Nanobody mutations at the surface of a B12 binding domain

The target is a B12 binding domain-containing protein: MLEIAQSNTPYNRQFQALLEEVHSYDRTELMSLLDKALSAWQNDEMLPSQLFSIMNSIDKSVDKVIQTYRNAQPVFICSFSPIITMGALLSKVFLKVRLFDVRLINITSPTDLGLLIKTISSNAPLAVIFSFSLFHFIEMVSAGIKDLLSLKTTYYAGGVAFNLKPEMKHLLPGVVFPLDLFNLVDLLEIQVNE

The starting binder is a nanobody: EVQLQASGGGLVQAGGSLRLSCAASGSSFRILDMAWYRQSPGKERELVAKSFLKLKDYADSVKGRFTISNDAAKNTVDLQMNSLKPEDTAVYYCNAEYIDYRRPSGRPYNVWGQGTQVTVSS

Computed backbone of the complex, before any changes:
Amino acid sequence: MLEIAQSNTPYNRQFQALLEEVHSYDRTELMSLLDKALSAWQNDEMLPSQLFSIMNSIDKSVDKVIQTYRNAQPVFICSFSPIITMGALLSKVFLKVRLFDVRLINITSPTDLGLLIKTISSNAPLAVIFSFSLFHFIEMVSAGIKDLLSLKTTYYAGGVAFNLKPEMKHLLPGVVFPLDLFNLVDLLEIQVNE
Amino acid sequence: EVQLQASGGGLVQAGGSLRLSCAASGSSFRILDMAWYRQSPGKERELVAKSFLKLKDYADSVKGRFTISNDAAKNTVDLQMNSLKPEDTAVYYCNAEYIDYRRPSGRPYNVWGQGTQVTVSS
């Protein structure tokens, strides 16, 4: 049974009205808007383009209301595309509304991975998060995993590639695979409090 | 834990009005949305009206007759029901989606009130 088309239109109208006032929302309201939009998308009540638009609006607005981050160390999110993907954007905004200092790093080649290793060494991030959409990039990171694991940080991974081939998680020993974004936040909070 | 207390139901003649009220109580929480549902005997529970931030949404069968309003400071939601019809007879339930600040992720939860009977006589 195909259920995709019927679920998205009414929720889009509801969110468009909320977006007219998004610049007036505080951080908790922005977090509520994001969480509601994510729930709608997961229940097939929203198109990916609609979620992308909402996330961009929240991302721009939240920068104006954040005063301090909960931790001095940044969180790196690795994008395997020169254009930000849905997974990377969602991870960024989800963590940002929760007061993590998020920085995006583009990785499209082994040279970029070498630069990542240097960047981790220089910045000592709280965590590095890989969002994989293509199996090729899992294999590329796997080839460098020994060097990555020698660095003092925690690695998390997820993304649609693992939904398609869960067995590929075995290529990334020492990497943690959160159940969802809420689980990721819980894990990061544990690190912050230690 | 968050609890919801609904009130304001009763018996009214067709064409009359009632106002339902629902108050959320608890510690360390923030309401994301509040809604009213209703259930007639032999039917599934259906959404009547929903309030999320400034968004108000209504079932087609009640548009123009019912008005949902909320007071964020008091964590309450009211449903003003005008021009009542016998088919509005049901148990009315309030529902809230909320964030529990004791949890670091802020994962939302749902909670239901006990319901209040509305009976519209012809």
């Amino acid at each position: 049974m195909l259920e995709i088309a019927q679920s998205n239109t009414p929720y889009n109208r509801q969110f468009q009205a909320l977006l007219e006032e998004v610049h007036s929302y505080d951080r908790t309201e922005l977090m509520s808007l994001l969480d509601k939009a994510l729930s709608a998308w997961q229940n097939d009540e929203m198109l990916p383009s609609q979620l992308f638009s909402i996330m961009n609006s929240i991302d721009k607005s939240v920068d104006k209301v954040i005063q301090t981050y909960r931790n001095a160390q940044p969180v790196f999110i690795c994008s395997f595309s020169p254009i930000i993907t849905m997974g990377a954007l969602l991870s960024k905004v989800f963590l940002k509304v929760r007061l993590f200092d998020v920085r995006l790093i583009n990785i499209t080649s082994p040279t970029d991975l070498g630069l990542l290793i240097k960047t981790i060494s220089s910045n000592a991030p709280l965590a590095v998060i890989f969002s994989f959409s293509l199996f090729h990039f899992i294999e590329m990171v796997s080839a460098g995993i020994k060097d990555l694991l020698s660095l003092k940080t925690t690695y998390y991974a997820g993304g649609v590639a693992f939904n398609l081939k869960p067995e590929m998680k075995h290529l990334l020993p020492g990497v943690v695979f959160p159940l969802d974004l809420f689980n990721l936040v819980d894990l990061l909070e544990i690190q912050v409090n230690e | 834990e968050v609890q919801l207390q609904a009130s304001g139901g009763g018996l009214v003649q067709a064409g009359g009005s009632l106002r339902l009220s629902c108050a959320a109580s608890g510690s360390s929480f923030r309401i994301l949305d509040m809604a009213w549902y209703r259930q007639s005997p032999g039917k599934e529970r259906e959404l009547v009206a929903k309030s999320f931030l400034k968004l108000k949404d209504y079932a087609d069968s009640v548009k123009g007759r019912f008005t949902i309003s909320n007071d964020a400071a008091k964590n309450t939601v009211d449903l003003q029901m005008n021009s009542l019809k016998p088919e509005d007879t049901a148990v009315y339930y309030c529902n809230a989606e909320y964030i529990d600040y004791r949890r670091p992720s802020g994962r939302p939860y749902n909670v239901w009130g006990q319901g209040t009977q509305v009976t519209v006589s012809s």

The site is mostly helical, mixing charged target residues (E29, D35, K36) with hydrophobic ones (L18, L33, F182). All structures and binding outcomes here come from computation, and none has been measured. Numbering runs sequentially along each chain, not by an antibody scheme. Each step mutates the running best, initially the starting binder.

What does D33E/I99V/G106L do, where D33 forms a salt bridge with target K36, I99 grazes target M31, and G106 skims target D35, R98 and F182?

Prediction: Binding is greatly improved, and this becomes the running best. L106 packs against target F182, E33 keeps the salt bridge, and V99 brushes target D35. The binder shifts, its R30 trading target D26 for D35. Covering an aromatic ring with leucine plausibly helps, though no mutation is tested alone.

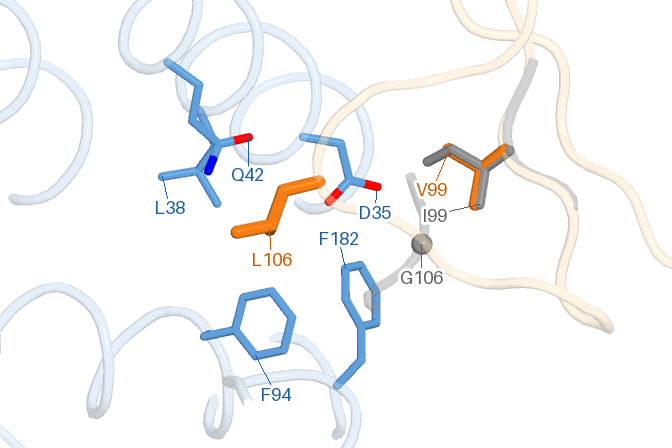
G106L and I99V near target D35 and F182, with the old binder overlaid on the new pose, old side chains gray, new ones orange and target residues blue. Here and below, any dashes link polar atoms that lie close in one sampled model; the description keeps to bonds found in a majority of the models.

How does R30L/L32S/K54T fare? R30 pairs with target D35, L32 rests on target S32 and D35, and K54 contacts target E21, S24 and Y25.

Prediction: Binding is sharply reduced, with no reliable placement of the binder. Removing two charged partners and a hydrophobic contact together may cost too much.

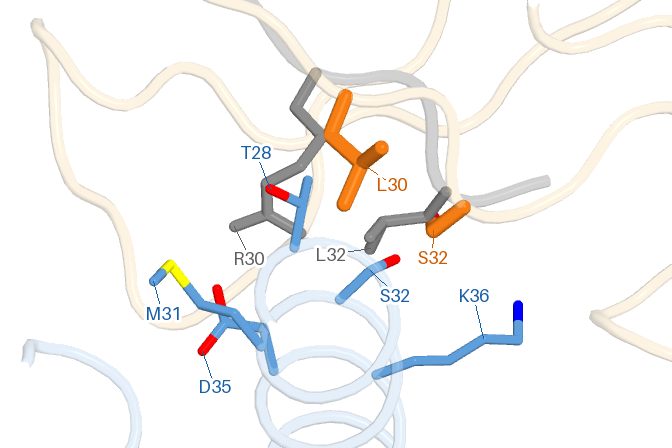
R30L and L32S beside target M31, S32 and D35.

What about R30N/E33D/L106G, which changes the residues meeting target D35, K36 and F182, respectively?

Prediction: Binding is greatly reduced, and the pose is uncertain. All three side chains shorten, so they may fall short of their partners.

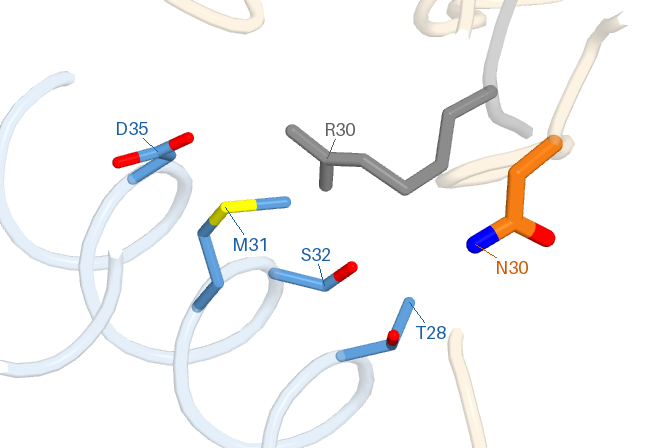
R30N with target S32 and D35.

What happens with R30Y alone? Besides bridging to target D35, R30 lies against target M31, hydrogen-bonds to target S32 and sits near the like-charged target R98.

Prediction: Binding is strongly reduced. Tyrosine keeps target M31 and hydrogen-bonds to target D35, but loses the salt bridge and the bond to target S32. These losses apparently outweigh any relief from charge repulsion.

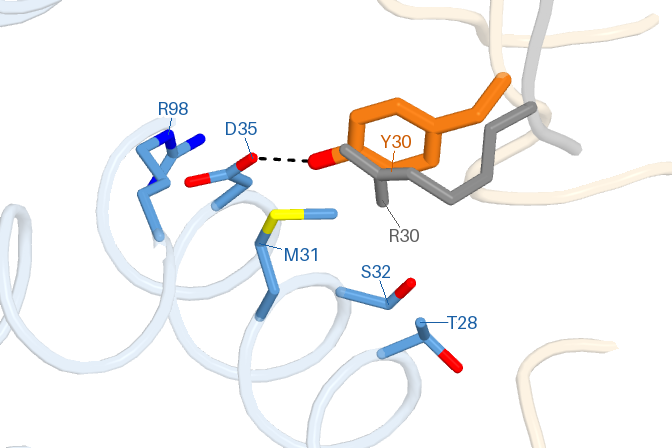
R30Y among target M31, S32, D35 and R98.

What does L106F do to a CDR3 position that leans on target F182?

Prediction: Binding is improved, and F106 joins the running best. The ring reaches target L38, Q42 and L181 as well as F182, probably filling more of this largely hydrophobic patch.

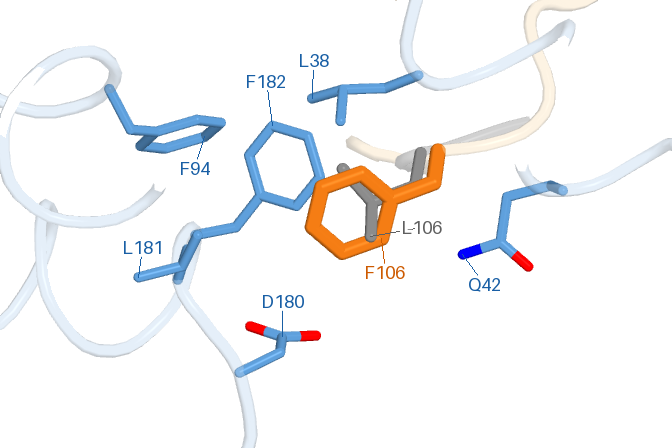
L106F with target L38, Q42, L181 and F182.

How does E33D/F52L/P104D fare? E33 pairs with target K36, F52 nestles among target L18, S32, L33 and K36, and P104 touches target F182.

Prediction: Binding is heavily reduced, and no dependable complex emerges. Possible causes include a shorter acid, a missing ring and a charge placed against a hydrophobic surface.

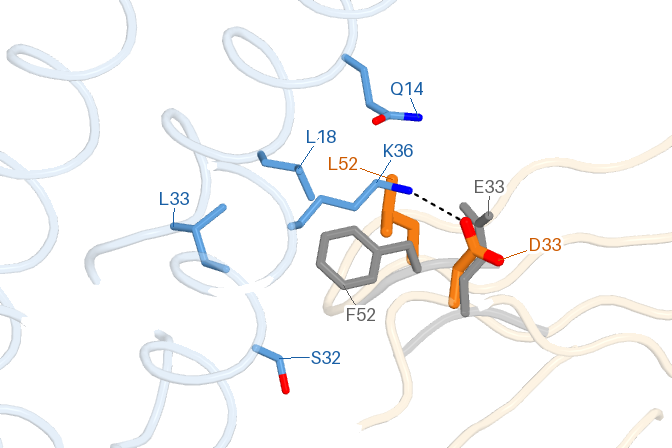
F52L and E33D near target L18, L33 and K36.

What follows from E33S/E97Y/F106I, given that both glutamates pair with target K36 and F106 covers the patch around target F182?

Prediction: Binding is greatly reduced, leaving the binder's position unresolved. Depriving the lysine of both acidic partners is a likely cost, inseparable here from the effect of isoleucine.

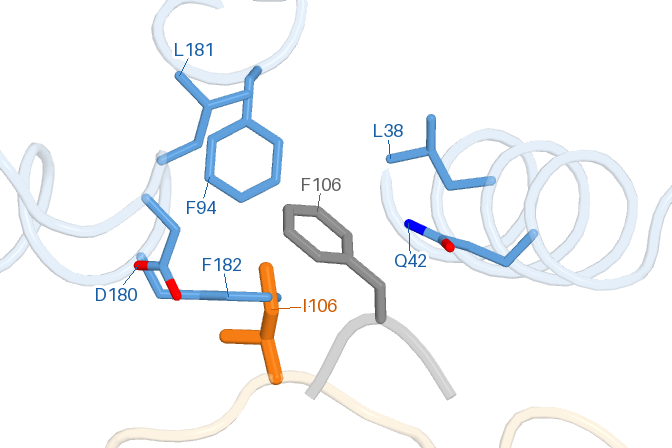
F106I overlaid on the earlier pose, near target L38, Q42 and F182.

And K54R/V99L/F106G? K54 contacts target S24 and Y25, V99 grazes target D35, and F106 lies against target L38, Q42, L181 and F182.

Prediction: Binding is much reduced. R54 adds a salt bridge to target E29, but G106 hardly reaches target F182, and the pose moves, costing binder L32 and P104 some packing. Emptying the hydrophobic patch probably dominates.

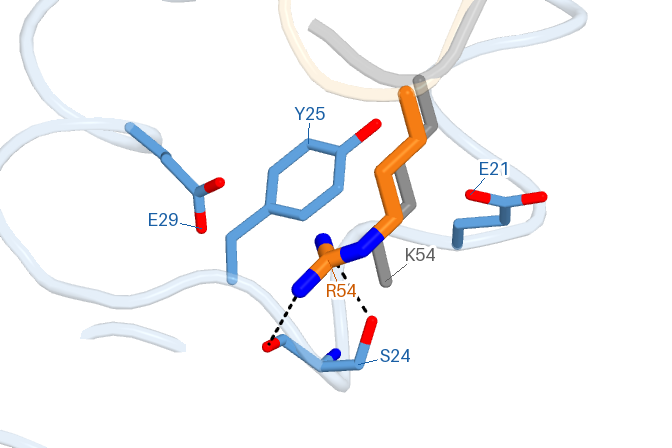
K54R beside target S24, Y25 and E29.

What does K54R/F106L/P108G do, with K54 on target S24 and Y25, F106 in the same patch, and P108 against target S39?

Prediction: Binding is improved, and all three mutations enter the running best. R54 adds a salt bridge to target E29 and a bond to the backbone of target S24. L106 contacts target Q42, F94 and F182, and forms a backbone-to-backbone hydrogen bond with target S39. Binder E33 and E97 gain bonds to target Q14 and S39, respectively. Glycine may let the loop settle, but the credit cannot be divided.

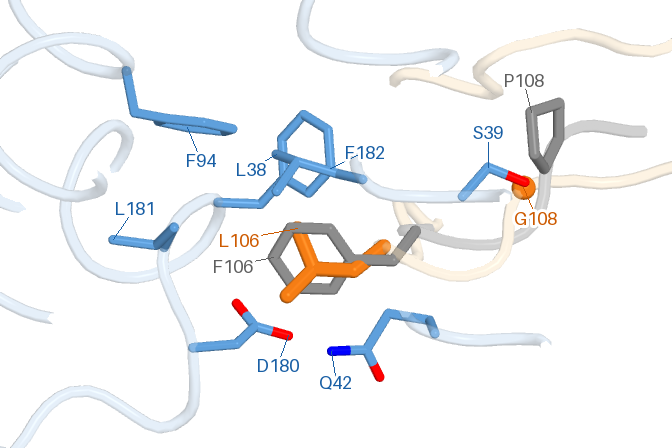
F106L and P108G with target S39, Q42, F94 and F182.

What is the effect of V99P, now that V99 rests on target F182?

Prediction: Binding is sharply reduced. Proline keeps that contact, but binder P104 leaves target F182, L106 loses its bond to target S39, and E33 its bond to target Q14. A constrained backbone may distort CDR3.

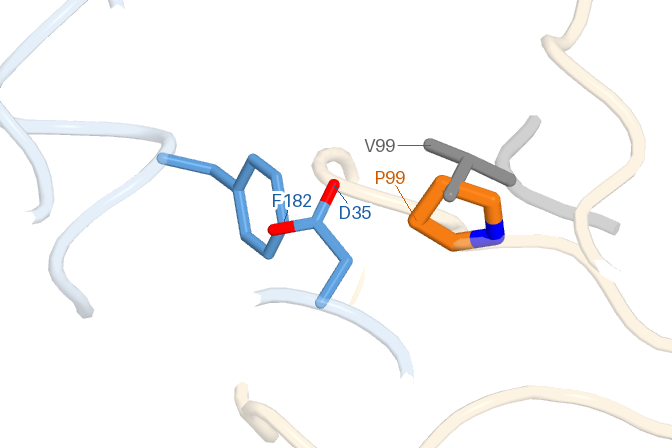
V99P near target D35 and F182.

How does L32S/E33D/F52Y fare? L32 touches target S32 and D35, E33 bonds to target Q14 and K36, and F52 lies against target L18, S32, L33 and K36.

Prediction: Binding is greatly reduced, without a trustworthy pose. Adding hydroxyls at two packing positions while shortening the acid may weaken the center of the interface.

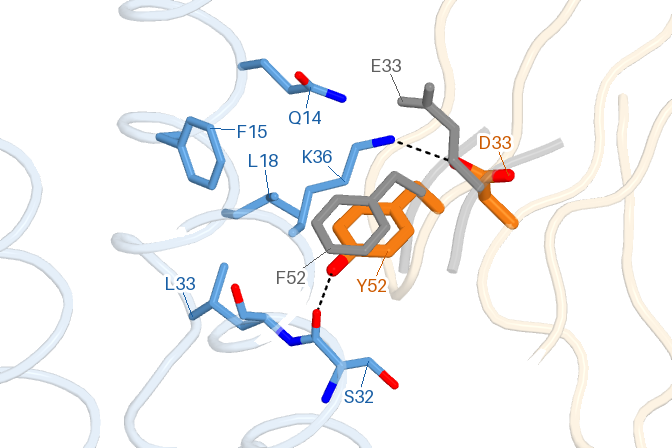
F52Y and E33D beside target Q14, L18, L33 and K36.

What about L32F/L53I/L55I? L32 sits on target S32 and D35, L53 on target E29 and L33, and L55 on target Q14 and L18.

Prediction: Binding is reduced. F32 and I53 touch more of the target, but I55 leaves target Q14, and hydrogen bonds to target Q14, S39 and N43 disappear elsewhere. The new shapes may nudge polar partners out of alignment.

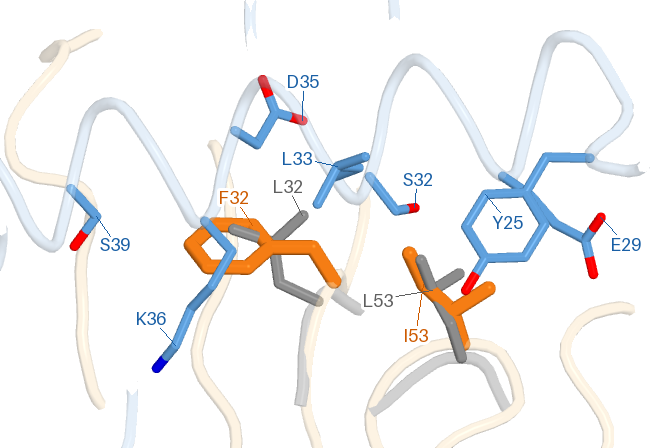
L53I and L32F with target Y25, E29, S32 and K36.

What comes of L32F/P104E/R107N? L32 meets target S32 and D35, P104 meets target F182, and R107 hydrogen-bonds to target S39, Q42 and N43.

Prediction: Binding is strongly reduced, and the binder's placement is uncertain. Disturbing the arginine's bonds and bringing an acid toward target F182 could both contribute.

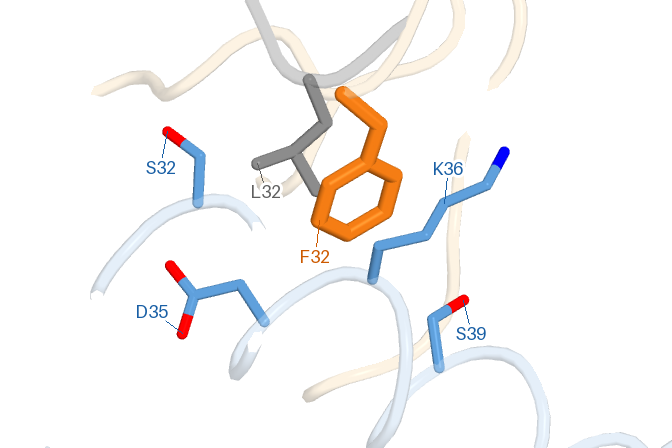
L32F near target S32, D35 and K36.

How does R30Y behave in the present running best, where R30 still contacts target M31, S32 and D35?

Prediction: Binding is reduced here too. Tyrosine again lies against target M31 and hydrogen-bonds to target D35, suggesting that a neutral donor is a poor substitute for the charge pair.

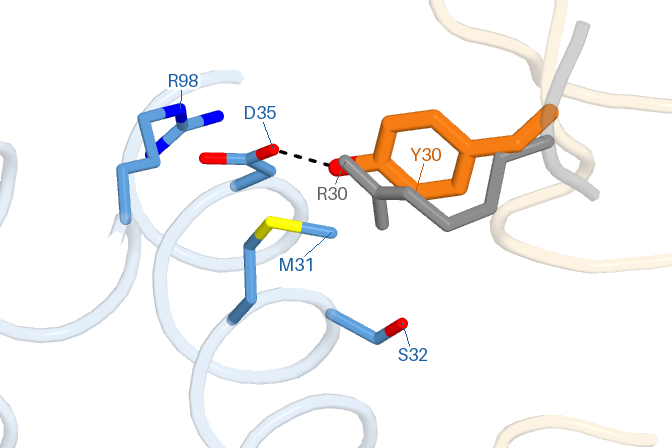
R30Y beside target M31, S32 and D35.

What does V99L do on its own at the valine's contact with target F182?

Prediction: Binding is reduced. Leucine touches both target D35 and F182, and new contacts appear elsewhere, but binder R30, L32 and P104 each lose packing. The larger side chain may unsettle its neighbors.

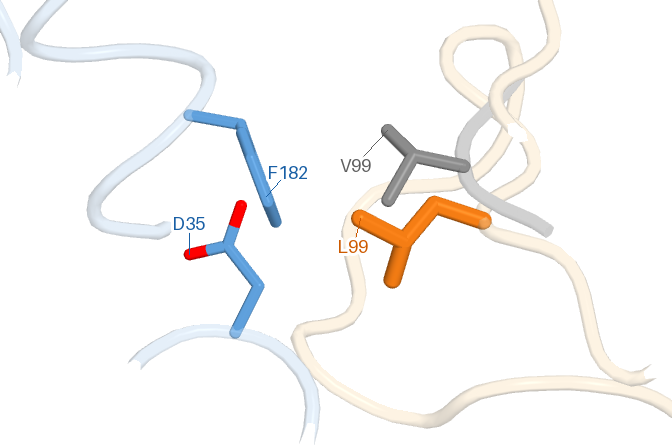
V99L with target D35 and F182.

And K50Y, at a lysine that only brushes target Q14?

Prediction: Binding is essentially unchanged, so the running best keeps K50. Tyrosine reaches target P10 and binder D57 pairs with target R13, while binder E33 and F52 lose target Q14 and L18, respectively. Gains and losses seem to cancel.

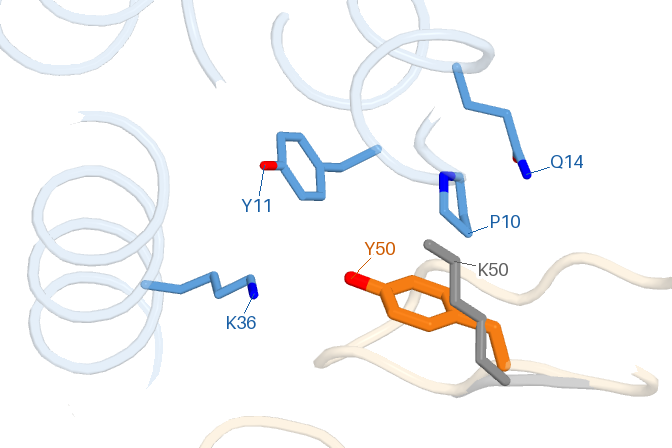
K50Y near target P10, Y11 and Q14.

What happens with R54L/P104T/R107N? R54 engages target S24, Y25 and E29, P104 touches target F182, and R107 bonds to target S39, Q42 and N43.

Prediction: Binding is greatly reduced, with no convincing arrangement of the complex. Replacing both arginines probably weakens polar anchors in two loops at once.

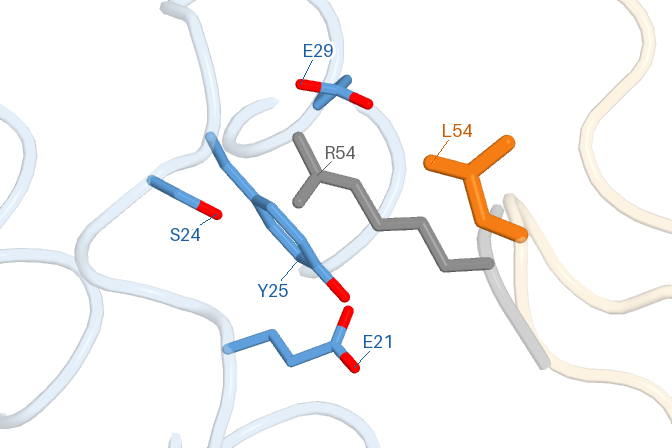
R54L overlaid on the earlier pose, beside target S24, Y25 and E29.

What does L32F/Y101I/L106Q do? L32 rests on target S32 and D35, Y101 grazes target M31, and L106 lies against target Q42, F94 and F182 while its backbone bonds to target S39.

Prediction: Binding is sharply reduced. F32 contacts target D35 and K36, I101 skims target F182, and Q106 only brushes target S39 and Q42. The pose moves, and binder R30 and F52 lose contacts. Polar glutamine is probably a poor match for the aromatic patch, though the other mutations may contribute.

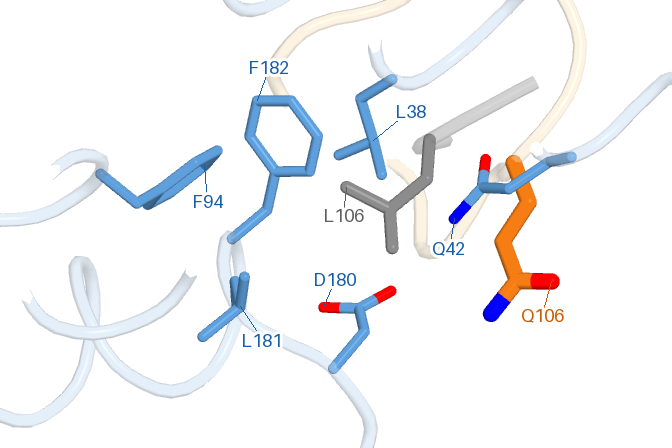
L106Q near target L38, Q42, F94 and F182.

The overall best carries D33E/K54R/I99V/G106L/P108G, with a confidently modelled interface and predicted binding greatly improved over the start: EVQLQASGGGLVQAGGSLRLSCAASGSSFRILEMAWYRQSPGKERELVAKSFLRLKDYADSVKGRFTISNDAAKNTVDLQMNSLKPEDTAVYYCNAEYVDYRRPSLRGYNVWGQGTQVTVSS

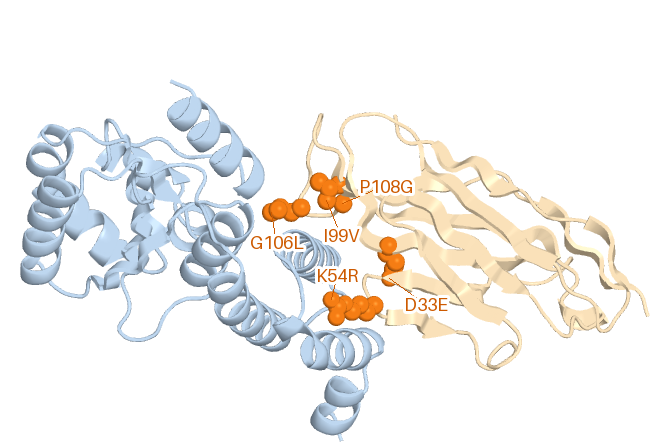
The final complex, with the target pale blue, the binder pale orange and side chains that differ from the start as orange spheres.

What does this target want from a binder? The predictions favor complementary charges: binder R30 at target D35, E33 and E97 around target K36, and R54 at target E29. They also favor hydrophobic cover for target F182, from binder V99, P104 and a large side chain at 106. Phenylalanine beats leucine there as a single change, though the best design uses leucine alongside R54 and G108. Binder L32, F52, L53 and L55 supply further packing, and R107 hydrogen-bonds to target S39, Q42 and N43.

Single mutations support the preferences at binder positions 30, 99 and 106, while the rest are inferred from contacts and combined changes. The predictions argue against tyrosine at 30, proline or leucine at 99, and combinations that strip charged partners, put an acid at 104 or place glycine or glutamine at 106.